Designing a minibinder against a Roseospira CdiI immunity protein

The target is a CdiI immunity protein domain-containing protein from Roseospira, and the sequence used here may be just one domain of it. The binding site is a mostly helical surface with adjoining loops.

Target sequence: MAAFPHLDQLFGGYLHQDFDAVHGSFEEAVADFARTDPSRVEPLRQEMTRFLAHYGADADAEYTRRYGGDIALAAPDETAAALFGEIDALLVAAR

Starting design, a 90-residue minibinder: SRVFELPEGIRLEVRAYPEVAEFTFERNGRKVQLIFDFDERRLVLVVGARVEELDAETRDRFVALMEKVLRGEASEEDFRELVEIVRRHL

Structure prediction before any mutation:
């Protein structure tokens, strides 16, 4: 089974189901992840890229299996690719 | 990462890692990414919210072009072929 430790850290520590209470917003949670340890930004970006290609058509199902309890893909236009794209842009802006 | 200026005003950014290579094509604020997983030998196209797995013929053509780009051996014709693969998404 493929490992994605930085994704696990992001969702487990920052984008967990209570992130609004701790960080104030999705955007601030991602920024806090990047500010706390900037050296993990590029490994996370690599993992998001690899996740999409590794699972291909199964990416949304696998995302939901691993992280759907933290942030669900609730609508048809909410996909792993779209979410990871938003996270990537926020990581780049926070650097 | 490495940046190339392609025909038709397309900017290409390449990020290559041991396990995956990502090709980001951009023109006029529109973006498409092709991502190749070396272990699965799978090529996906990401545009907006969608991921599309590309067929073996397109994948094999793209992989050959990708290898030339990564080695710094891509010709202008090779870059035109890359444009042909992504043009309809930009």

On the target, the site runs along a helix from Glu42 to Tyr55, continues into a loop at Gly56 and Ala57, and includes a second patch between Asp77 and Ala82. The binder faces it with several strands and their connecting loops. All structures and binding outcomes here are model predictions, not experimental measurements. Each round changes the running best and is compared with it.

Round 1. The binder gets aspartate in place of Val20, a strand 3 residue that rests against the target's Thr49 and Arg50. The change is predicted to be strongly deleterious, and no reliable complex emerges. Although aspartate could in principle pair with Arg50, this spot probably needs a nonpolar surface, and burying a charge is costly.

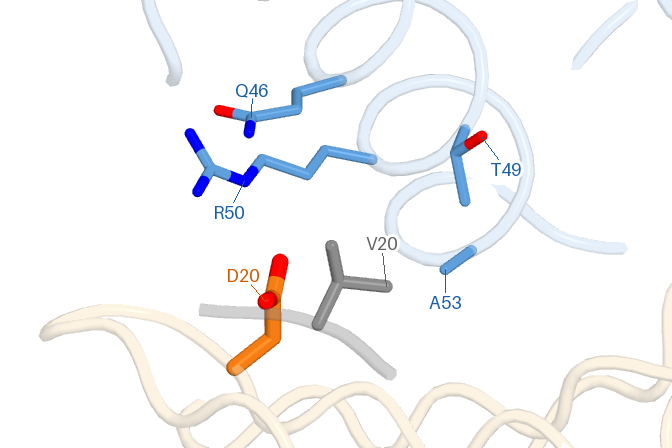
Aspartate in place of binder Val20, near target Gln46, Thr49, Arg50 and Ala53, with the old side chain gray, the new one orange and target residues blue. Only one of the repeated predictions is pictured each time, with dashes for its possible hydrogen bonds; only those that persist from model to model count as bonds in the text.

Round 2. Leucine goes in place of the binder's Val44, which lies on strand 5 against target Ala53. This variant ranks far worse, with no trustworthy binding geometry. Leucine is also hydrophobic, but it is longer and branches farther from the backbone, so it may not fit the space.

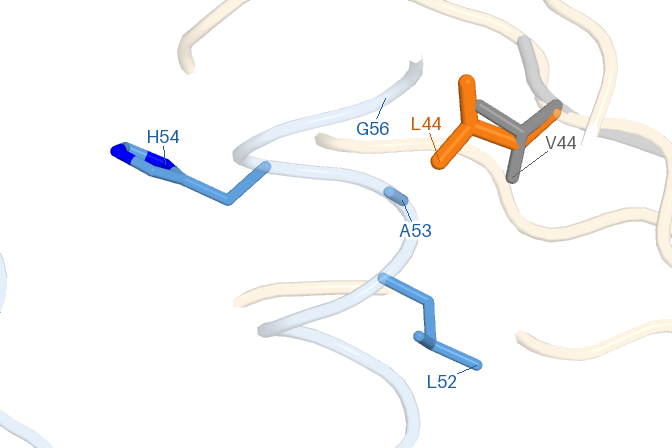
Leucine in place of binder Val44, overlaid on the earlier pose, with target Leu52, Ala53, His54 and Gly56.

Round 3. Histidine is tried in place of Glu40, a binder loop residue that leans on target His54. The change is expected to hurt. The new ring still lies against His54, so the contacts do not explain the loss.

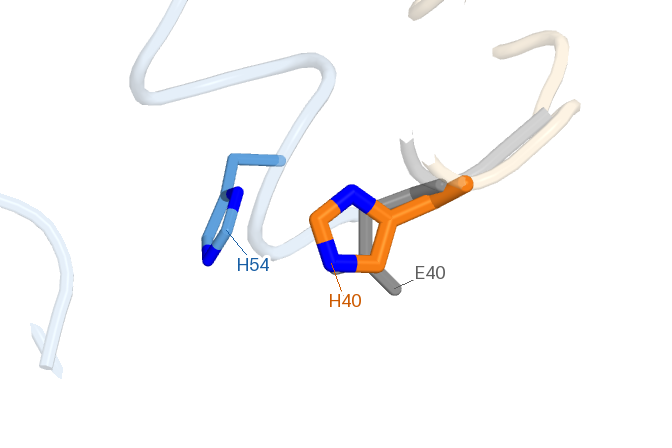
Histidine in place of binder Glu40, beside target His54.

Round 4. The binder receives arginine in place of Glu22, alanine in place of Asp37 and serine in place of Val44. Glu22 touches and hydrogen-bonds to target Thr49, while the other two sit against Ala53. The modelled interface deteriorates sharply, leaving the binder's placement uncertain. Stripping cover from Ala53 is one possible cause, but the three effects cannot be separated.

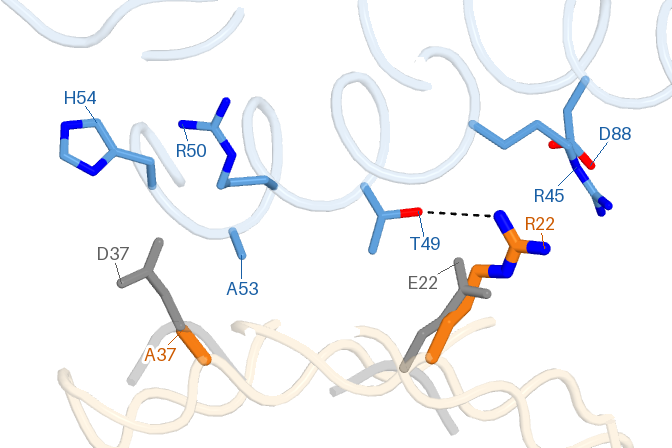
Arginine in place of binder Glu22 and alanine in place of Asp37, with target residues including Arg45, Thr49, Arg50, Ala53 and His54.

Round 5. Aspartate stands in place of the binder's Glu40, shortening the acid that rests on target His54. The result is predicted to be neutral, and the change is not kept. Asp40 hydrogen-bonds to His54, binder Arg42 trades a backbone hydrogen bond at target Ala53 for one at Tyr55, and binder Arg15 loses its salt bridge to target Glu42. These gains and losses may cancel.

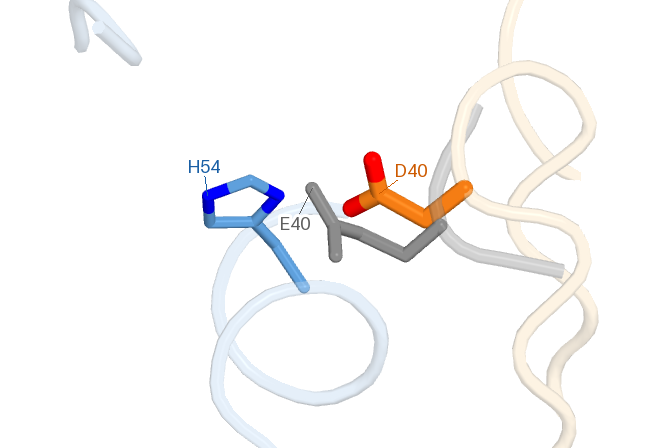
Aspartate in place of binder Glu40, beside target His54.

Round 6. Threonine is put in place of Val44, the binder residue covering target Ala53. This is expected to reduce affinity greatly, and the complex cannot be modelled with confidence. Threonine has nearly valine's shape but swaps a methyl for a hydroxyl. Taken with the leucine result, this suggests that the position needs both a compact shape and a nonpolar surface.

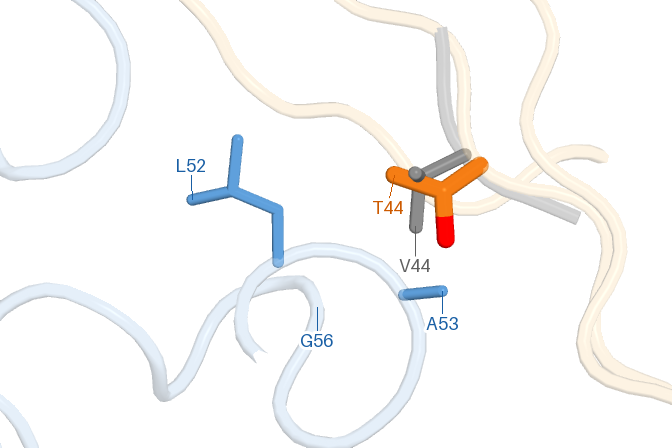
Threonine in place of binder Val44, near target Leu52, Ala53 and Gly56.

Round 7. The binder takes alanine in place of Ile35, valine in place of Glu40 and phenylalanine in place of Val44. Ile35, on strand 4, contacts target Thr49, Leu52 and Ala53, while Glu40 meets His54 and Val44 meets Ala53. The combination ranks far worse and yields no dependable pose. Phenylalanine is a natural suspect given the earlier results at position 44, though it is not tested alone.

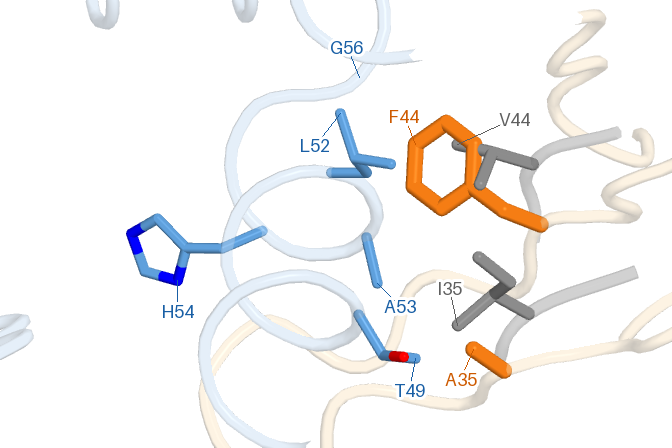
Phenylalanine in place of binder Val44 and alanine in place of Ile35, with target Thr49, Leu52, Ala53, His54 and Gly56.

Round 8. Proline goes in place of the binder's Glu22, the strand 3 residue that touches and hydrogen-bonds to target Thr49. The change is predicted to be beneficial, and this design becomes the running best. Pro22 keeps the contact without the hydrogen bond, and binder Asp37 gains a hydrogen bond to the backbone of target His54. Proline often disrupts strands, but here a compact, uncharged ring may suit Thr49 better than a flexible acid does.

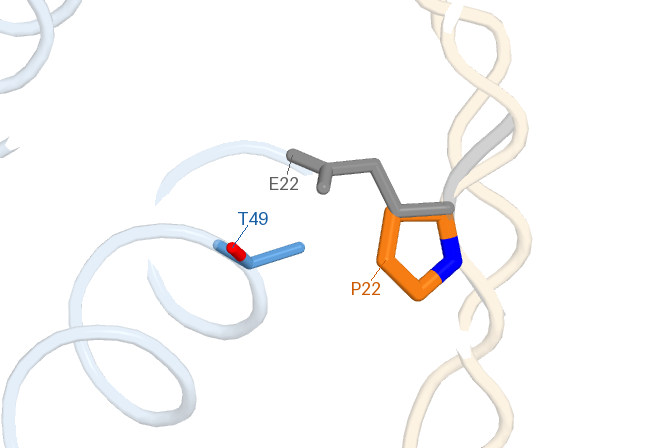
Proline in place of binder Glu22, beside target Thr49.

Round 9. Arginine is tried in place of the binder's Val20, which sits against target Thr49 and Arg50. It is expected to hurt badly, with no credible docking of the two chains. Arginine is bulky and could repel Arg50, but since both charges fare poorly here, the simpler inference is that valine's nonpolar contact matters.

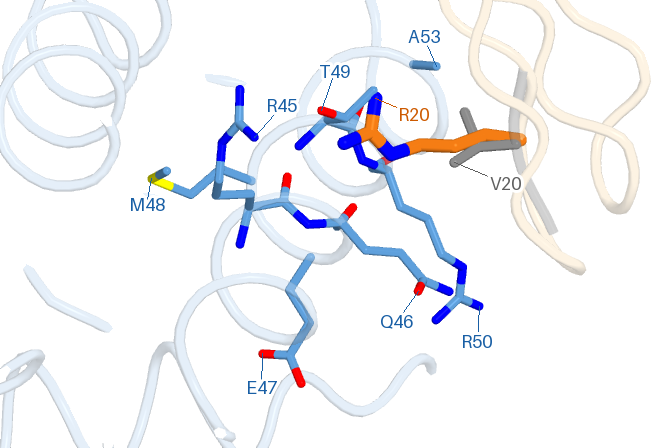
Arginine in place of binder Val20, overlaid on the earlier pose, with target residues including Gln46, Thr49, Arg50 and Ala53.

Round 10. Alanine alone goes in place of the binder's Ile35, which now contacts target Thr49 and Ala53. The modelled interface improves, so the change joins Pro22 in the running best. Ala35 only grazes those residues, but binder Val46 now reaches target Leu52. Binder Asp37 shifts its hydrogen bond from the backbone of His54 to the side chain, and binder Arg42 loses its bond to the Ala53 backbone. Removing bulk may let the sheet settle more comfortably against the helix.

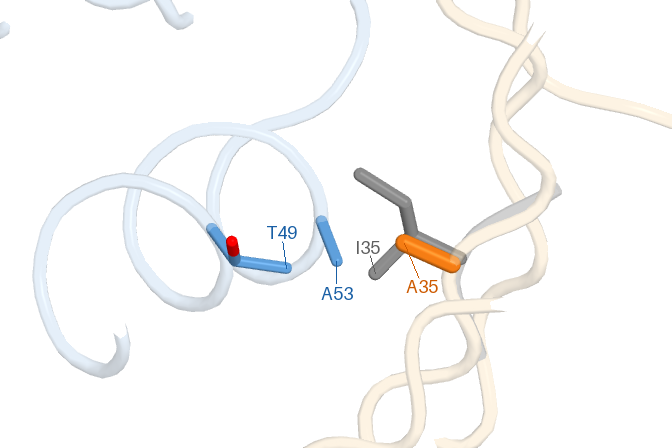
Alanine in place of binder Ile35, near target Thr49 and Ala53.

Round 11. The binder gets asparagine in place of Arg42, glutamine in place of Val46 and glycine in place of Ala49. Arg42 hydrogen-bonds to the backbone of target His54, Val46 rests on Leu52, and the backbone of Ala49 bonds to Thr79. Together the changes are predicted to be strongly deleterious. Asn42 bonds to the Ala53 backbone instead, Gln46 merely brushes Leu52 and Ala81, and Gly49 keeps the link to Thr79. The lost His54 bond and the looser cover on Leu52 are both plausible causes, but neither is isolated.

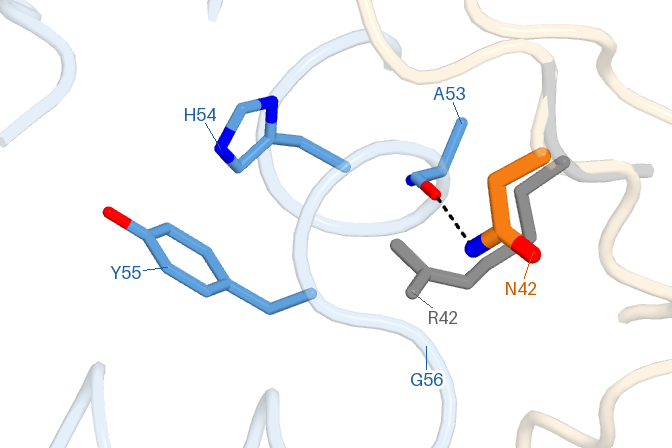
Asparagine in place of binder Arg42, with target Ala53, His54, Tyr55 and Gly56.

Round 12. Phenylalanine is put in place of Gln33, a binder residue on strand 4 that only skims target Thr49. The variant ranks worse. The ring makes fuller contact with Thr49, but binder Val46 and Val51 both come away from target Leu52. The added bulk may prop the sheet off the helix, giving up a more useful hydrophobic contact.

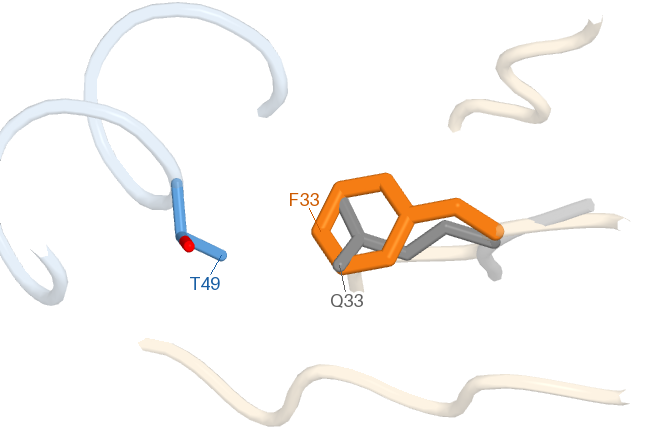
Phenylalanine in place of binder Gln33, beside target Thr49.

Round 13. Serine stands in place of the binder's Ala21, on strand 3, which has no lasting contact with the target. The change is predicted to be neutral and is not carried forward. Serine makes no steady contact either, probably because this side chain points away from the interface.

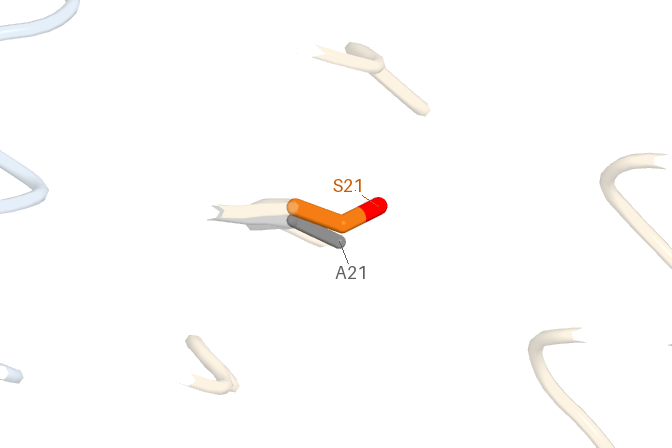
Serine in place of binder Ala21, with no target residue close enough to be drawn.

Round 14. Glutamate goes in place of the binder's Val47, a strand 5 residue with no persistent target contact. The design ranks about the same, and the running best stands. Glu47 also stays clear of the target, and a new contact between binder Arg15 and target Arg45 brings no evident advantage.

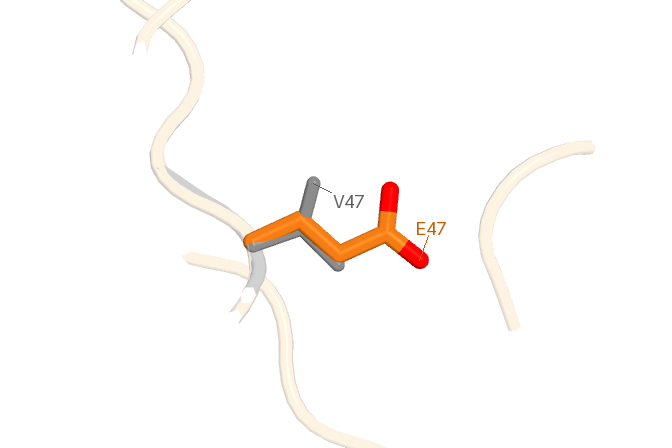
Glutamate in place of binder Val47, with no target residue near enough to be shown.

Round 15. The binder receives tyrosine in place of Arg15, arginine in place of Glu19 and valine in place of Glu40. Arg15, on strand 2, hydrogen-bonds to target Thr49 and lies near the similarly charged Arg45. The loop residues Glu19 and Glu40 rest on Arg50 and His54, respectively. The set is expected to enhance affinity, and all three changes enter the running best. Tyr15 hydrogen-bonds to Arg45, Val40 keeps the His54 contact, and Arg19 lies against Arg50 despite their shared positive charge. Relief of repulsion at Arg45 could explain the gain, but no single change can be credited.

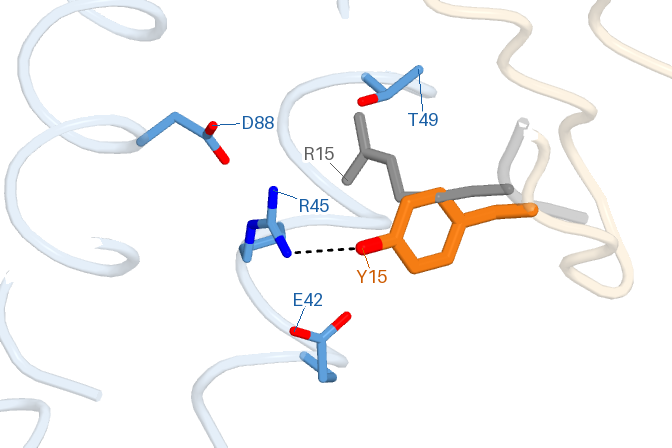
Tyrosine in place of binder Arg15, with target Glu42, Arg45, Thr49 and Asp88.

Round 16. Phenylalanine is tried in place of the binder's Arg42, which reaches from strand 5 to hydrogen-bond with the backbone of target His54. The modelled interface deteriorates severely, and no convincing pose remains. Backbone carbonyls near the end of a helix welcome a positively charged hydrogen-bond donor, which a phenyl ring cannot supply. The asparagine variant also gives up the His54 bond, consistent with a need for arginine's reach and charge.

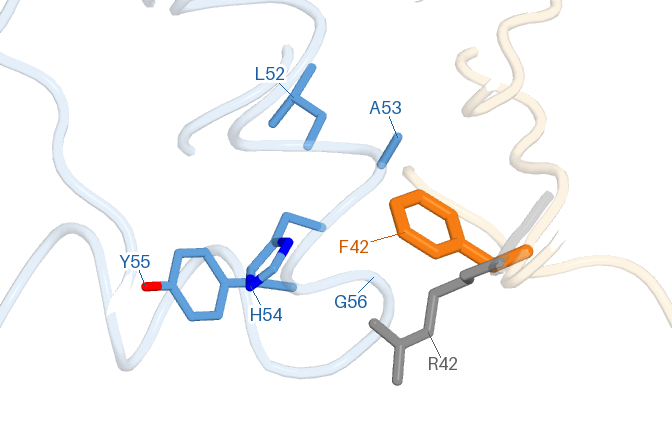
Phenylalanine in place of binder Arg42, overlaid on the earlier pose, with target Leu52, Ala53, His54, Tyr55 and Gly56.

The overall best is the design from round 15, carrying Tyr15, Arg19, Pro22, Ala35 and Val40. It ranks far better than the starting design, and its interface is predicted with confidence.

Final sequence: SRVFELPEGIRLEVYAYPRVAPFTFERNGRKVQLAFDFDVRRLVLVVGARVEELDAETRDRFVALMEKVLRGEASEEDFRELVEIVRRHL

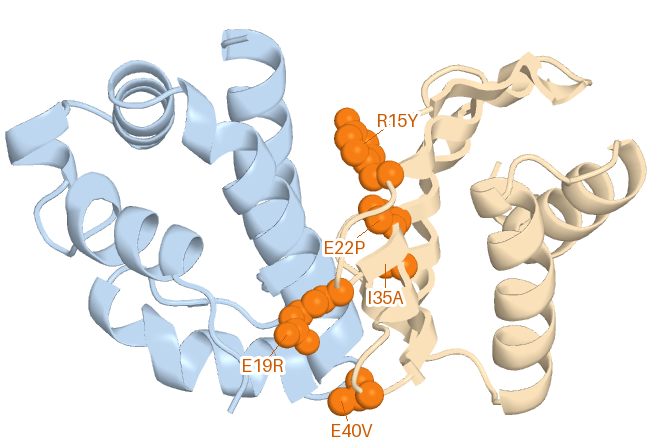
The whole final complex, with the target pale blue, the binder pale orange and side chains that differ from the start as orange spheres.

The predictions favor a binder that covers the target helix with compact, nonpolar side chains. Binder Val20 sits on Thr49 and Arg50, Val44 on Ala53, and Val46 and Val51 on Leu52. Proline at position 22 and alanine at position 35 each improve the modelled fit beside Thr49, even though one gives up a hydrogen bond and the other gives up bulk.

Around this center, the predictions favor keeping binder Arg42 as a donor to the His54 backbone. In the final model, binder Asp37 and Asp39 form salt bridges with target Arg50, and Asp37 and Val40 also engage His54. Binder Tyr15 and Tyr17 hydrogen-bond to target Arg45 and Glu42, while binder Ala49 and Glu53 link to Thr79 and the Ala57 backbone. These contacts are not tested individually, so their importance is less certain.

The predictions disfavor either charge at binder position 20, a larger or more polar residue at 44, phenylalanine at 33 or 42, and histidine at 40. The changes tried at 21 and 47, away from the target, are expected to matter little.